# A minibinder for the prebacteriocin of Loigolactobacillus rennini

The target was a prebacteriocin from Loigolactobacillus rennini, or possibly one domain of it.

Target sequence: MAVMAKQAKAEQLMAQLSAAYSDSVVKRLPILRDYLLKAASGLNRSGDAALVASKLYQKLALYQSVHKQAMPPAIALLQQQLKKQALKYDATAIIATLFPFWL

Starting minibinder, 94 residues: DDDEEAVVRIQIKFTVGGGQVYKIEIIVRGSKNIAKAIINIVKIYYVELKRAKDEDEVREILRDFYEDLREVARLGGLSILIRDTFEVDRELLQ

Here is the predicted structure of the unmutated complex.
Amino acid sequence: MAVMAKQAKAEQLMAQLSAAYSDSVVKRLPILRDYLLKAASGLNRSGDAALVASKLYQKLALYQSVHKQAMPPAIALLQQQLKKQALKYDATAIIATLFPFWL
Amino acid sequence: DDDEEAVVRIQIKFTVGGGQVYKIEIIVRGSKNIAKAIINIVKIYYVELKRAKDEDEVREILRDFYEDLREVARLGGLSILIRDTFEVDRELLQ
């Protein structure tokens, strides 16, 4: 039962990535296209949807911050989907105590 | 606000399998808000690294980790220096 739930989450995320990748606007944006391909590759390797969603969500947030443009609608939809899965990851709180040092 | 420049030094240490200790130092120079995004990415990879079962898995995770850091640095216009004390970086990078 738990194994099937994990596989279903991974299959769901793969479908979400594929849908975003298929968008005609996204196909013309090589950085975003590369992010989606790398996310799919990581998902195939690990099967861990929450981890993959967390990584991609942070990379997309940075992309949006730097470009100061509206994200393509397909990516905006993906961001909302990733946020739901990333939130579960954050709630499990295996966050290491990382302390940045300011100089 | 996001124009404020900062230098952030991040140190992570973790142990894998038979007690092999990995130490990684990341020094980021650039926009404060974008440097914070780097910290968030480091936190996620740290969770994954702590779960690694053996050295081969660590190498695969570090390859992805360092690649992501360089791409984010290029996108954000940041200066990033990565040092690791077990020379994994030299084996993963060419």

The site combined a helical surface with the target's hydrophobic C-terminal segment. On that surface, charged Lys38, Arg45, Lys55 and Lys59 lay among nonpolar Leu51, Leu62 and Val66. The binder approached with two helices and its first strand.

All structures and binding effects described here were computed by a predictive model rather than measured. Each design was made by editing the incumbent, the best binder so far, and was compared with it.

## 1. E48D

E48D made predicted binding weaker. In the binder's first helix, Glu48 had rested against target Leu51 and formed a salt bridge with target Lys55. Aspartate kept both contacts, so they did not explain the loss, although its shorter reach may have strained the ion pair.

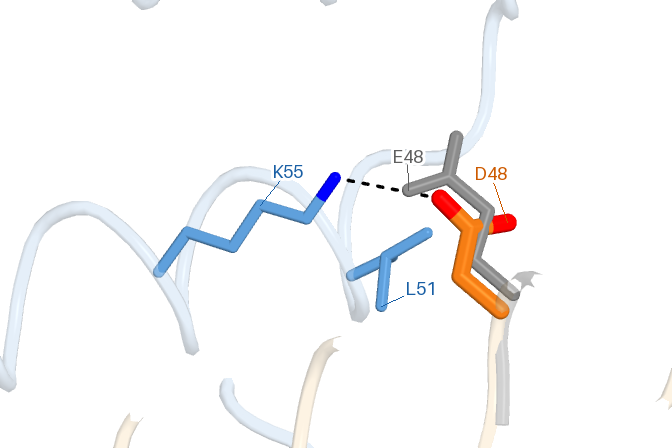
E48D, with the old side chain in gray, the new one in orange, and target Leu51 and Lys55 in blue. Dashes in these pictures mark polar contacts in a single prediction; a bond that most other predictions lack is treated as absent in the text.

## 2. Q11L

The predicted verdict on Q11L was an equivalent binder, and the incumbent stayed. In the binder's first strand, Gln11 had only grazed target Leu98, whereas Leu11 formed a backbone hydrogen bond with target Ile95. Such a bond does not itself require a leucine side chain.

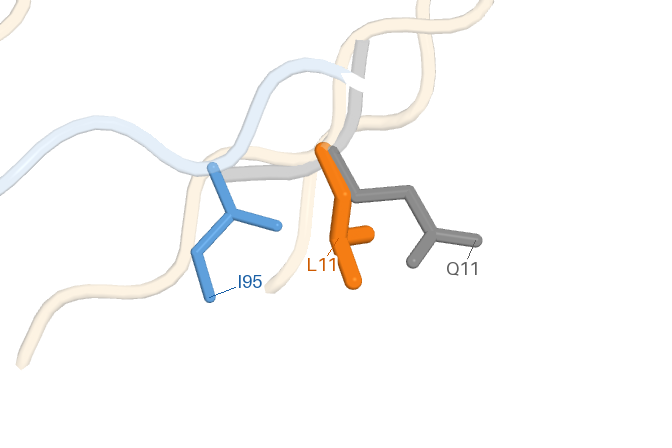
Q11L beside target Ile95, with the old binder laid onto the new pose.

## 3. I39L

Once I39L was introduced, the modelled interaction strengthened, and this design became the incumbent. Ile39, in the binder's first helix, had lain against target Pro100, while leucine merely brushed target Phe99. This lighter contact offered no clear reason for the gain.

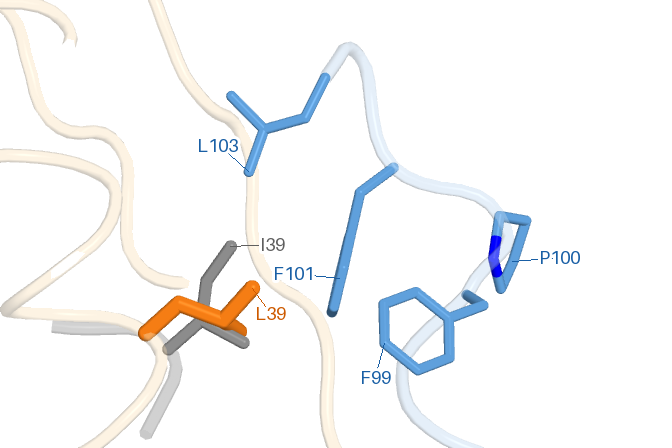
I39L with target Phe99, Pro100, Phe101 and Leu103.

## 4. E48Q

The E48Q design's predicted affinity was lower than the incumbent's. Glutamine still met target Leu51, but a hydrogen bond replaced the salt bridge to target Lys55. Because glutamine is nearly the size of glutamate, the missing negative charge was the likely cause.

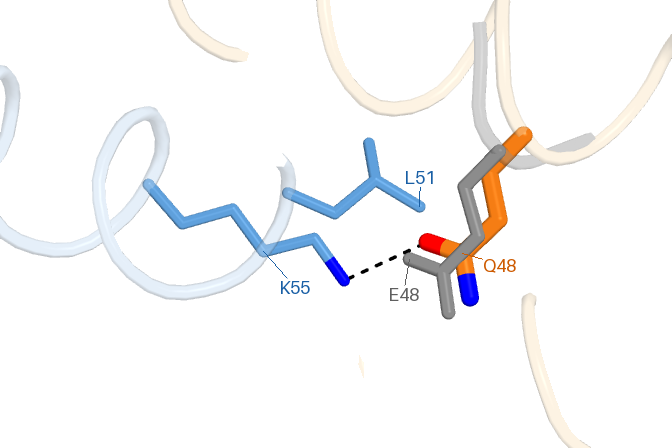
E48Q with target Leu51 and Lys55.

## 5. R9H

R9H made little difference to predicted binding and was not retained. Arg9, in the binder's first strand, had only skimmed target Phe101, and histidine found no lasting partner. Binder Lys43 also parted from target Leu98, apparently at little cost.

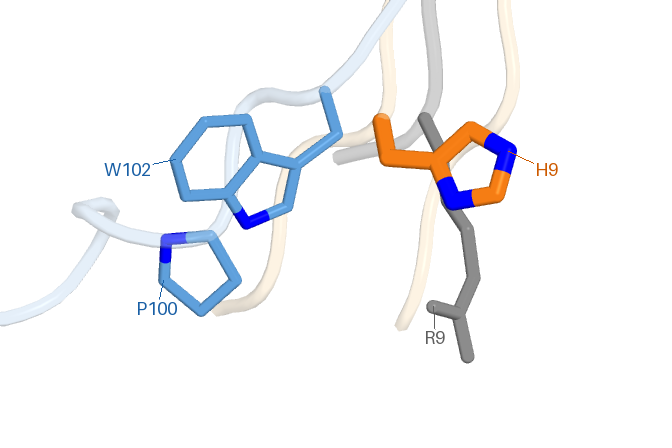
R9H with target Pro100 and Trp102.

## 6. Q11L, I12L, E67R and L75M

For Q11L, I12L, E67R and L75M together, the predicted verdict was an impaired binder. The pose shifted. In the binder's first strand, Leu11 bonded to the backbone of target Ile95, and residue 12 moved from target Leu98 to Ile94. Binder Lys43 left target Leu98 for Tyr89 and Ala91.

In the binder's second helix, Met75 kept leucine's contacts with target Tyr63, Val66 and His67, but Arg67 forfeited the salt bridge to target Lys38. That charge reversal was a plausible cause, though no design tested it alone.

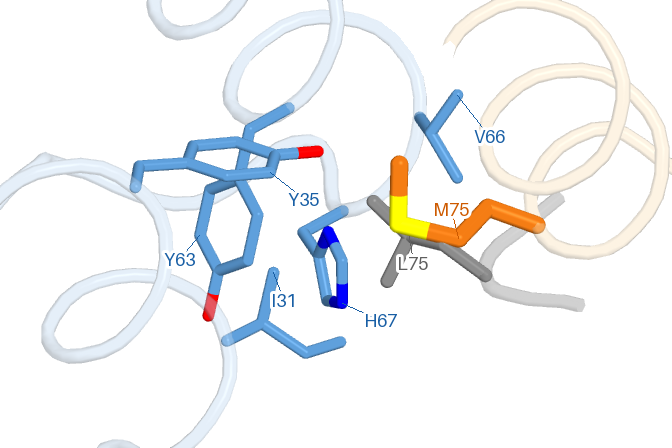
L75M with target Ile31, Tyr35, Tyr63, Val66 and His67.

## 7. E48K

Once E48K was introduced, the modelled interaction weakened sharply. The binder could no longer be placed reliably, so its new contacts were unknown. A positive charge now replaced the glutamate that had paired with target Lys55, probably turning attraction into repulsion.

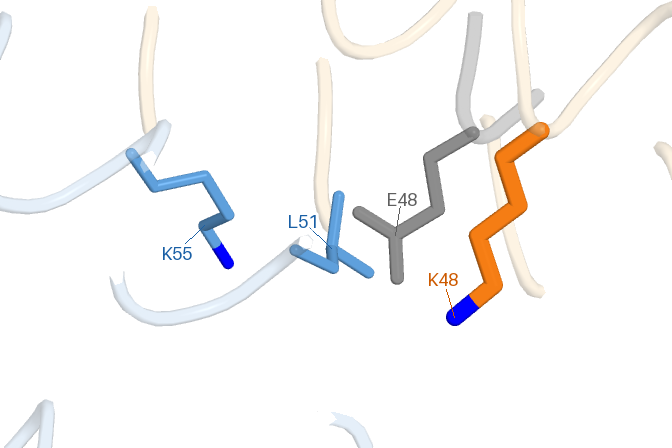
E48K with target Leu51 and Lys55.

## 8. V8F

The V8F design's computed affinity was about that of the incumbent, which remained. Binder Val8, in the first strand, had lacked a steady partner. The larger phenylalanine reached target Leu98, and in a shifted pose binder Val7 met target Phe101. Added nonpolar contact alone was evidently not enough.

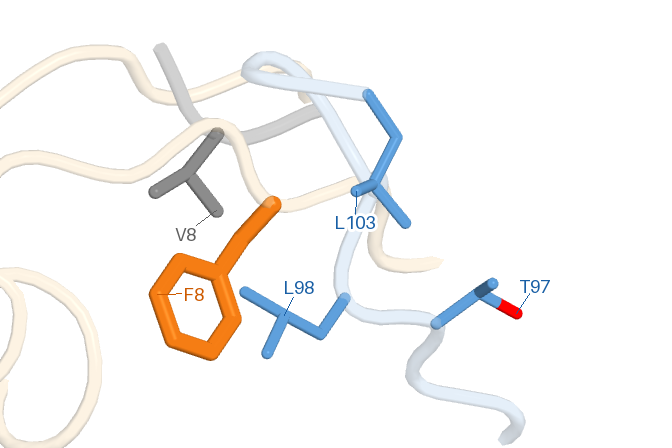
V8F with target Thr97, Leu98 and Leu103.

## 9. K50L

K50L left predicted binding essentially unchanged and was set aside. Neither lysine nor leucine at this first-helix position engaged the target consistently, which probably explained why removing a charge mattered so little.

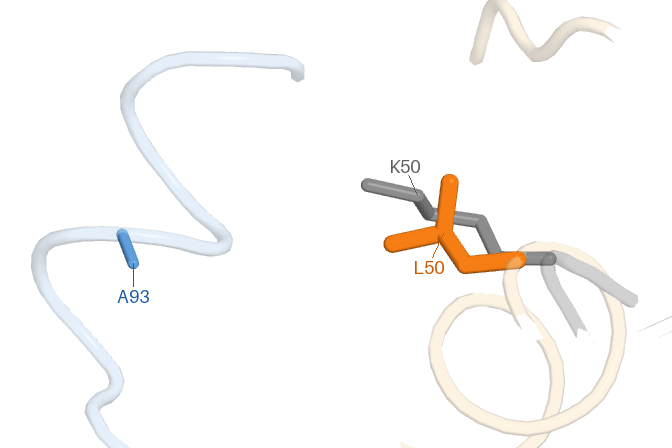
K50L with target Ala93.

## 10. E48D

E48D, now tried on the incumbent carrying I39L, was again predicted to give an impaired binder. Aspartate preserved the contacts with target Leu51 and Lys55, but the pose shifted, and binder Leu75 left target Tyr63 and Val66 for Ile31. Holding the salt bridge with a shorter side chain may have disturbed packing elsewhere.

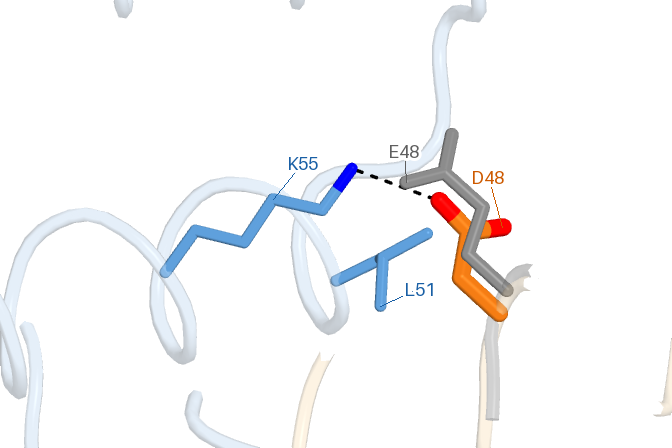
E48D in the I39L background, with target Leu51 and Lys55.

## 11. I44V

With I44V introduced, the modelled interaction strengthened, and the edit was carried forward. In the binder's first helix, Ile44 had contacted target Ser54, Lys55 and Gln58. Valine kept the first two, while binder Ile41 took up Gln58. Binder Ile34 lost target Leu62, and binder Glu71 lost a salt bridge to target Lys38. Trimming one carbon may nevertheless have let the helix seat better.

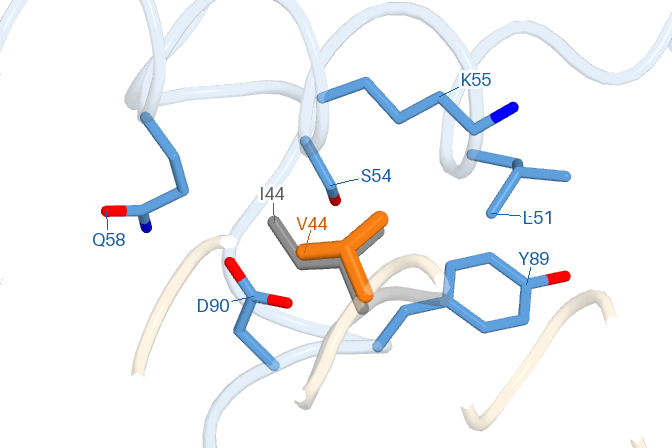
I44V with target Leu51, Ser54, Lys55, Gln58, Tyr89 and Asp90.

## 12. V44S

The V44S design's predicted affinity was far below the incumbent's. Serine stayed against target Lys55 but lost target Ser54. Smaller was therefore not simply better. The position seemed to need a compact nonpolar group, with isoleucine too bulky and serine too small or too polar.

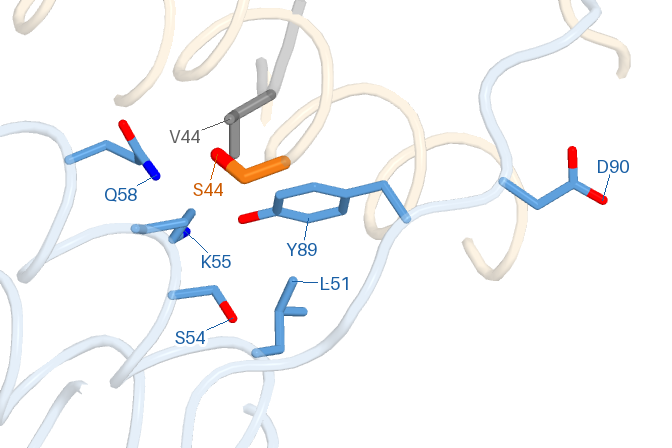
V44S with target Leu51, Ser54, Lys55, Gln58, Tyr89 and Asp90.

## 13. V72A

V72A made predicted binding stronger and gave a new incumbent. In the binder's second helix, Val72 had pressed against target Leu62, which alanine scarcely reached. Elsewhere, binder Lys32 gained contact with target Leu98. The smaller, helix-favoring residue may have eased the fit, though the contacts did not establish this.

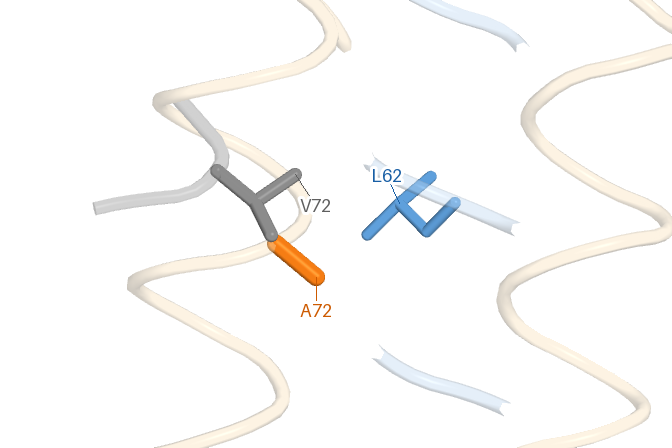
V72A with target Leu62.

## 14. E5D, R9S, Q11F and Y45H

The predicted verdict on E5D, R9S, Q11F and Y45H combined was an impaired binder. In the binder's first strand, residue 5 lost its faint contact with target Pro100 and Phe101. Binder Ser9 met target Phe99, but residues 9 and 11 lost their backbone hydrogen bonds to target Thr97 and Ile95, and binder Ile12 left target Ile94.

In the binder's first helix, His45 lay against target Lys55 as tyrosine had. Disrupted strand pairing was a reasonable explanation, but no single edit could be blamed.

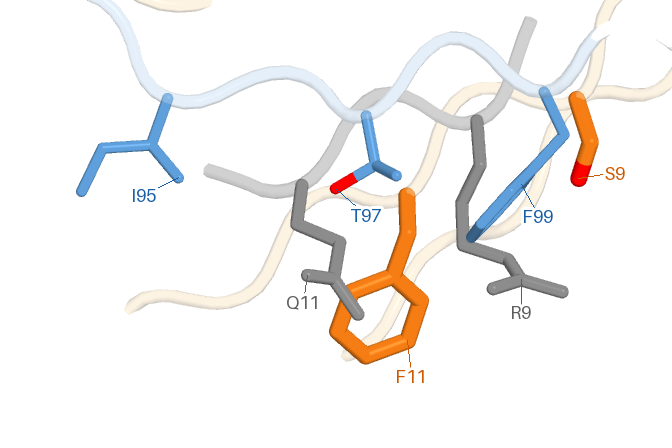
R9S and Q11F with target Ile95, Thr97 and Phe99.

## 15. Y45L

Once Y45L was introduced, the modelled interaction weakened greatly. Binder Tyr45 had leaned on target Lys55, whereas leucine held no stable contact. Among other rearrangements, binder Asp64 switched its salt bridge from target Arg45 to Lys55. An aromatic ring offers lysine a broad surface to lie against, and it may have helped organize the surrounding charge pairs.

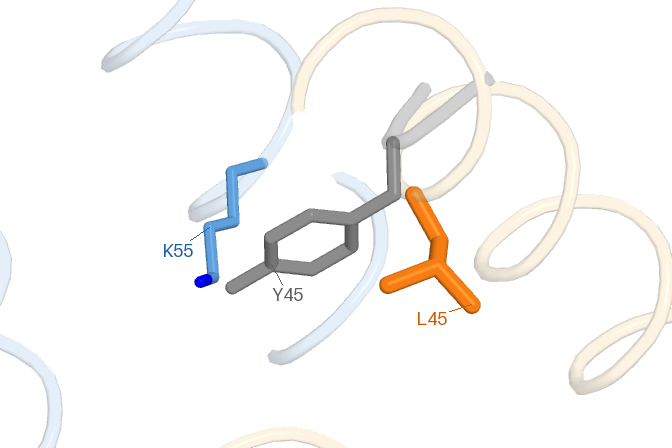
Y45L with target Lys55.

## 16. V7T

The V7T design's expected affinity roughly matched the incumbent's, and the edit was dropped. Threonine kept valine's backbone hydrogen bonding to target Phe99 and added packing against Phe99 and Trp102. Binder Arg29 and Lys32, however, lost target Phe101 and Leu98 respectively, perhaps offsetting the addition.

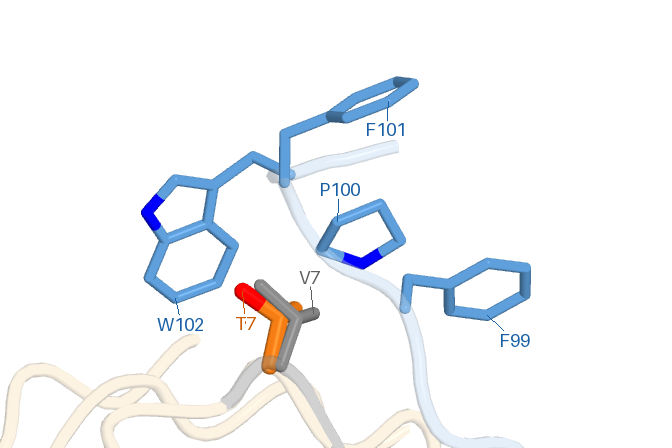
V7T with target Phe99, Pro100, Phe101 and Trp102.

## 17. A6V, V7K, V8L and R9I

A6V, V7K, V8L and R9I together made predicted binding stronger, and all entered the incumbent. The first strand kept its backbone bonds to target Thr97 and Phe99. Binder Val6 and Leu8 stayed on target Leu98, Leu8 also reached target Ala96, and binder Ile9 added target Phe99.

Binder Lys7 lay along target Phe99, Phe101 and Leu103, hydrogen bonding to the backbone of the last. From the binder's second strand, Arg29 bonded to the backbones of target Phe101 and Leu103. Fuller coverage of this hydrophobic segment probably helped, but the credit belonged to the group.

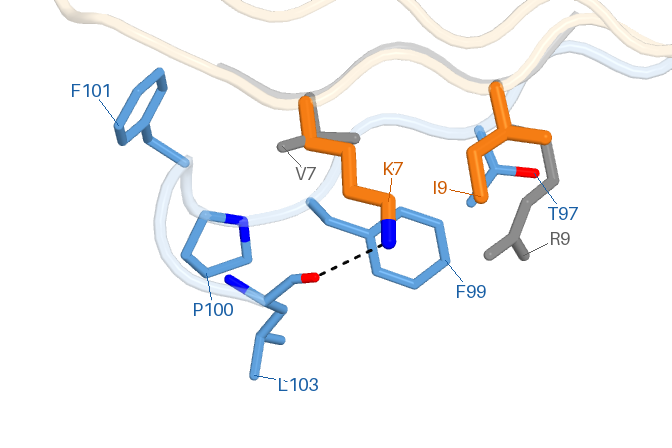
V7K and R9I with target Thr97, Phe99, Pro100, Phe101 and Leu103.

## 18. D68E

D68E was predicted to give an equivalent binder and was not adopted. In the second helix, either acid lay against target Lys59 and formed a salt bridge with it. Binder Ala72 and Leu75 lost target Leu62 and His67 respectively, without evident penalty. This ion pair seemed more tolerant of length than the one at binder position 48.

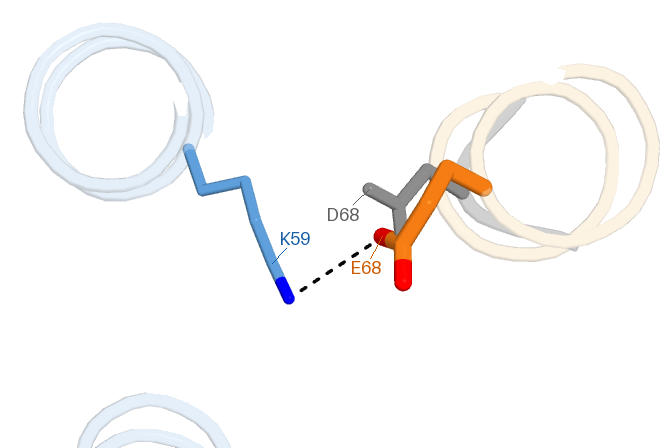
D68E with target Lys59.

## What the target wanted from a binder

Design 17 was the best overall, carrying A6V, V7K, V8L, R9I, I39L, I44V and V72A. Its predicted binding was far better than that of the starting design, and its interface was modelled with confidence.

Final sequence: DDDEEVKLIIQIKFTVGGGQVYKIEIIVRGSKNIAKAILNIVKVYYVELKRAKDEDEVREILRDFYEDLREAARLGGLSILIRDTFEVDRELLQ

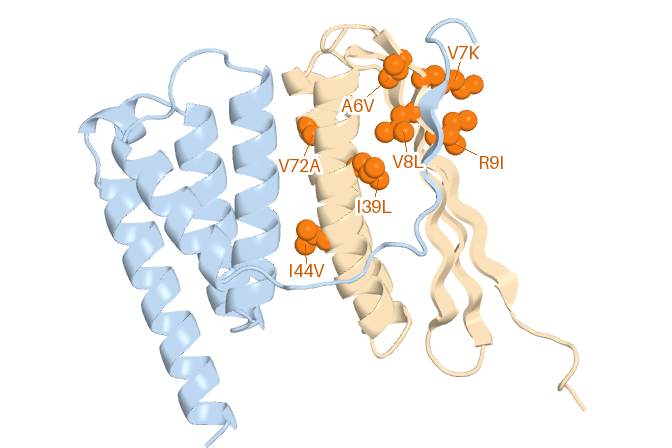
The final complex, with the target in pale blue, the binder in pale orange, and side chains that differ from the start as orange spheres.

The predictions were most demanding around target Lys55. They favored glutamate at binder position 48, apparently for both charge and reach, compact nonpolar valine at 44, and tyrosine over leucine at 45. They also preferred leucine at binder position 39 and a small alanine at 72, opposite target Leu62.

Along the target's C-terminal segment, the predictions favored a binder strand paired with the backbone of target Ile95, Thr97 and Phe99. It bore nonpolar side chains at 6, 8 and 9 and lysine at 7, a combination supported only as a set. The best model also retained salt bridges from binder Arg51, Asp64, Glu67 and Asp68 to target Asp48, Arg45, Lys38 and Lys59 respectively, although of these positions only 68 was edited alone.

The changes most clearly disfavored were shortening, neutralizing or reversing the acid at binder position 48, placing serine at 44, and placing leucine at 45. Reversing the charge at 67 and loosening the strand pairing were also suspect, but appeared only in designs with several edits.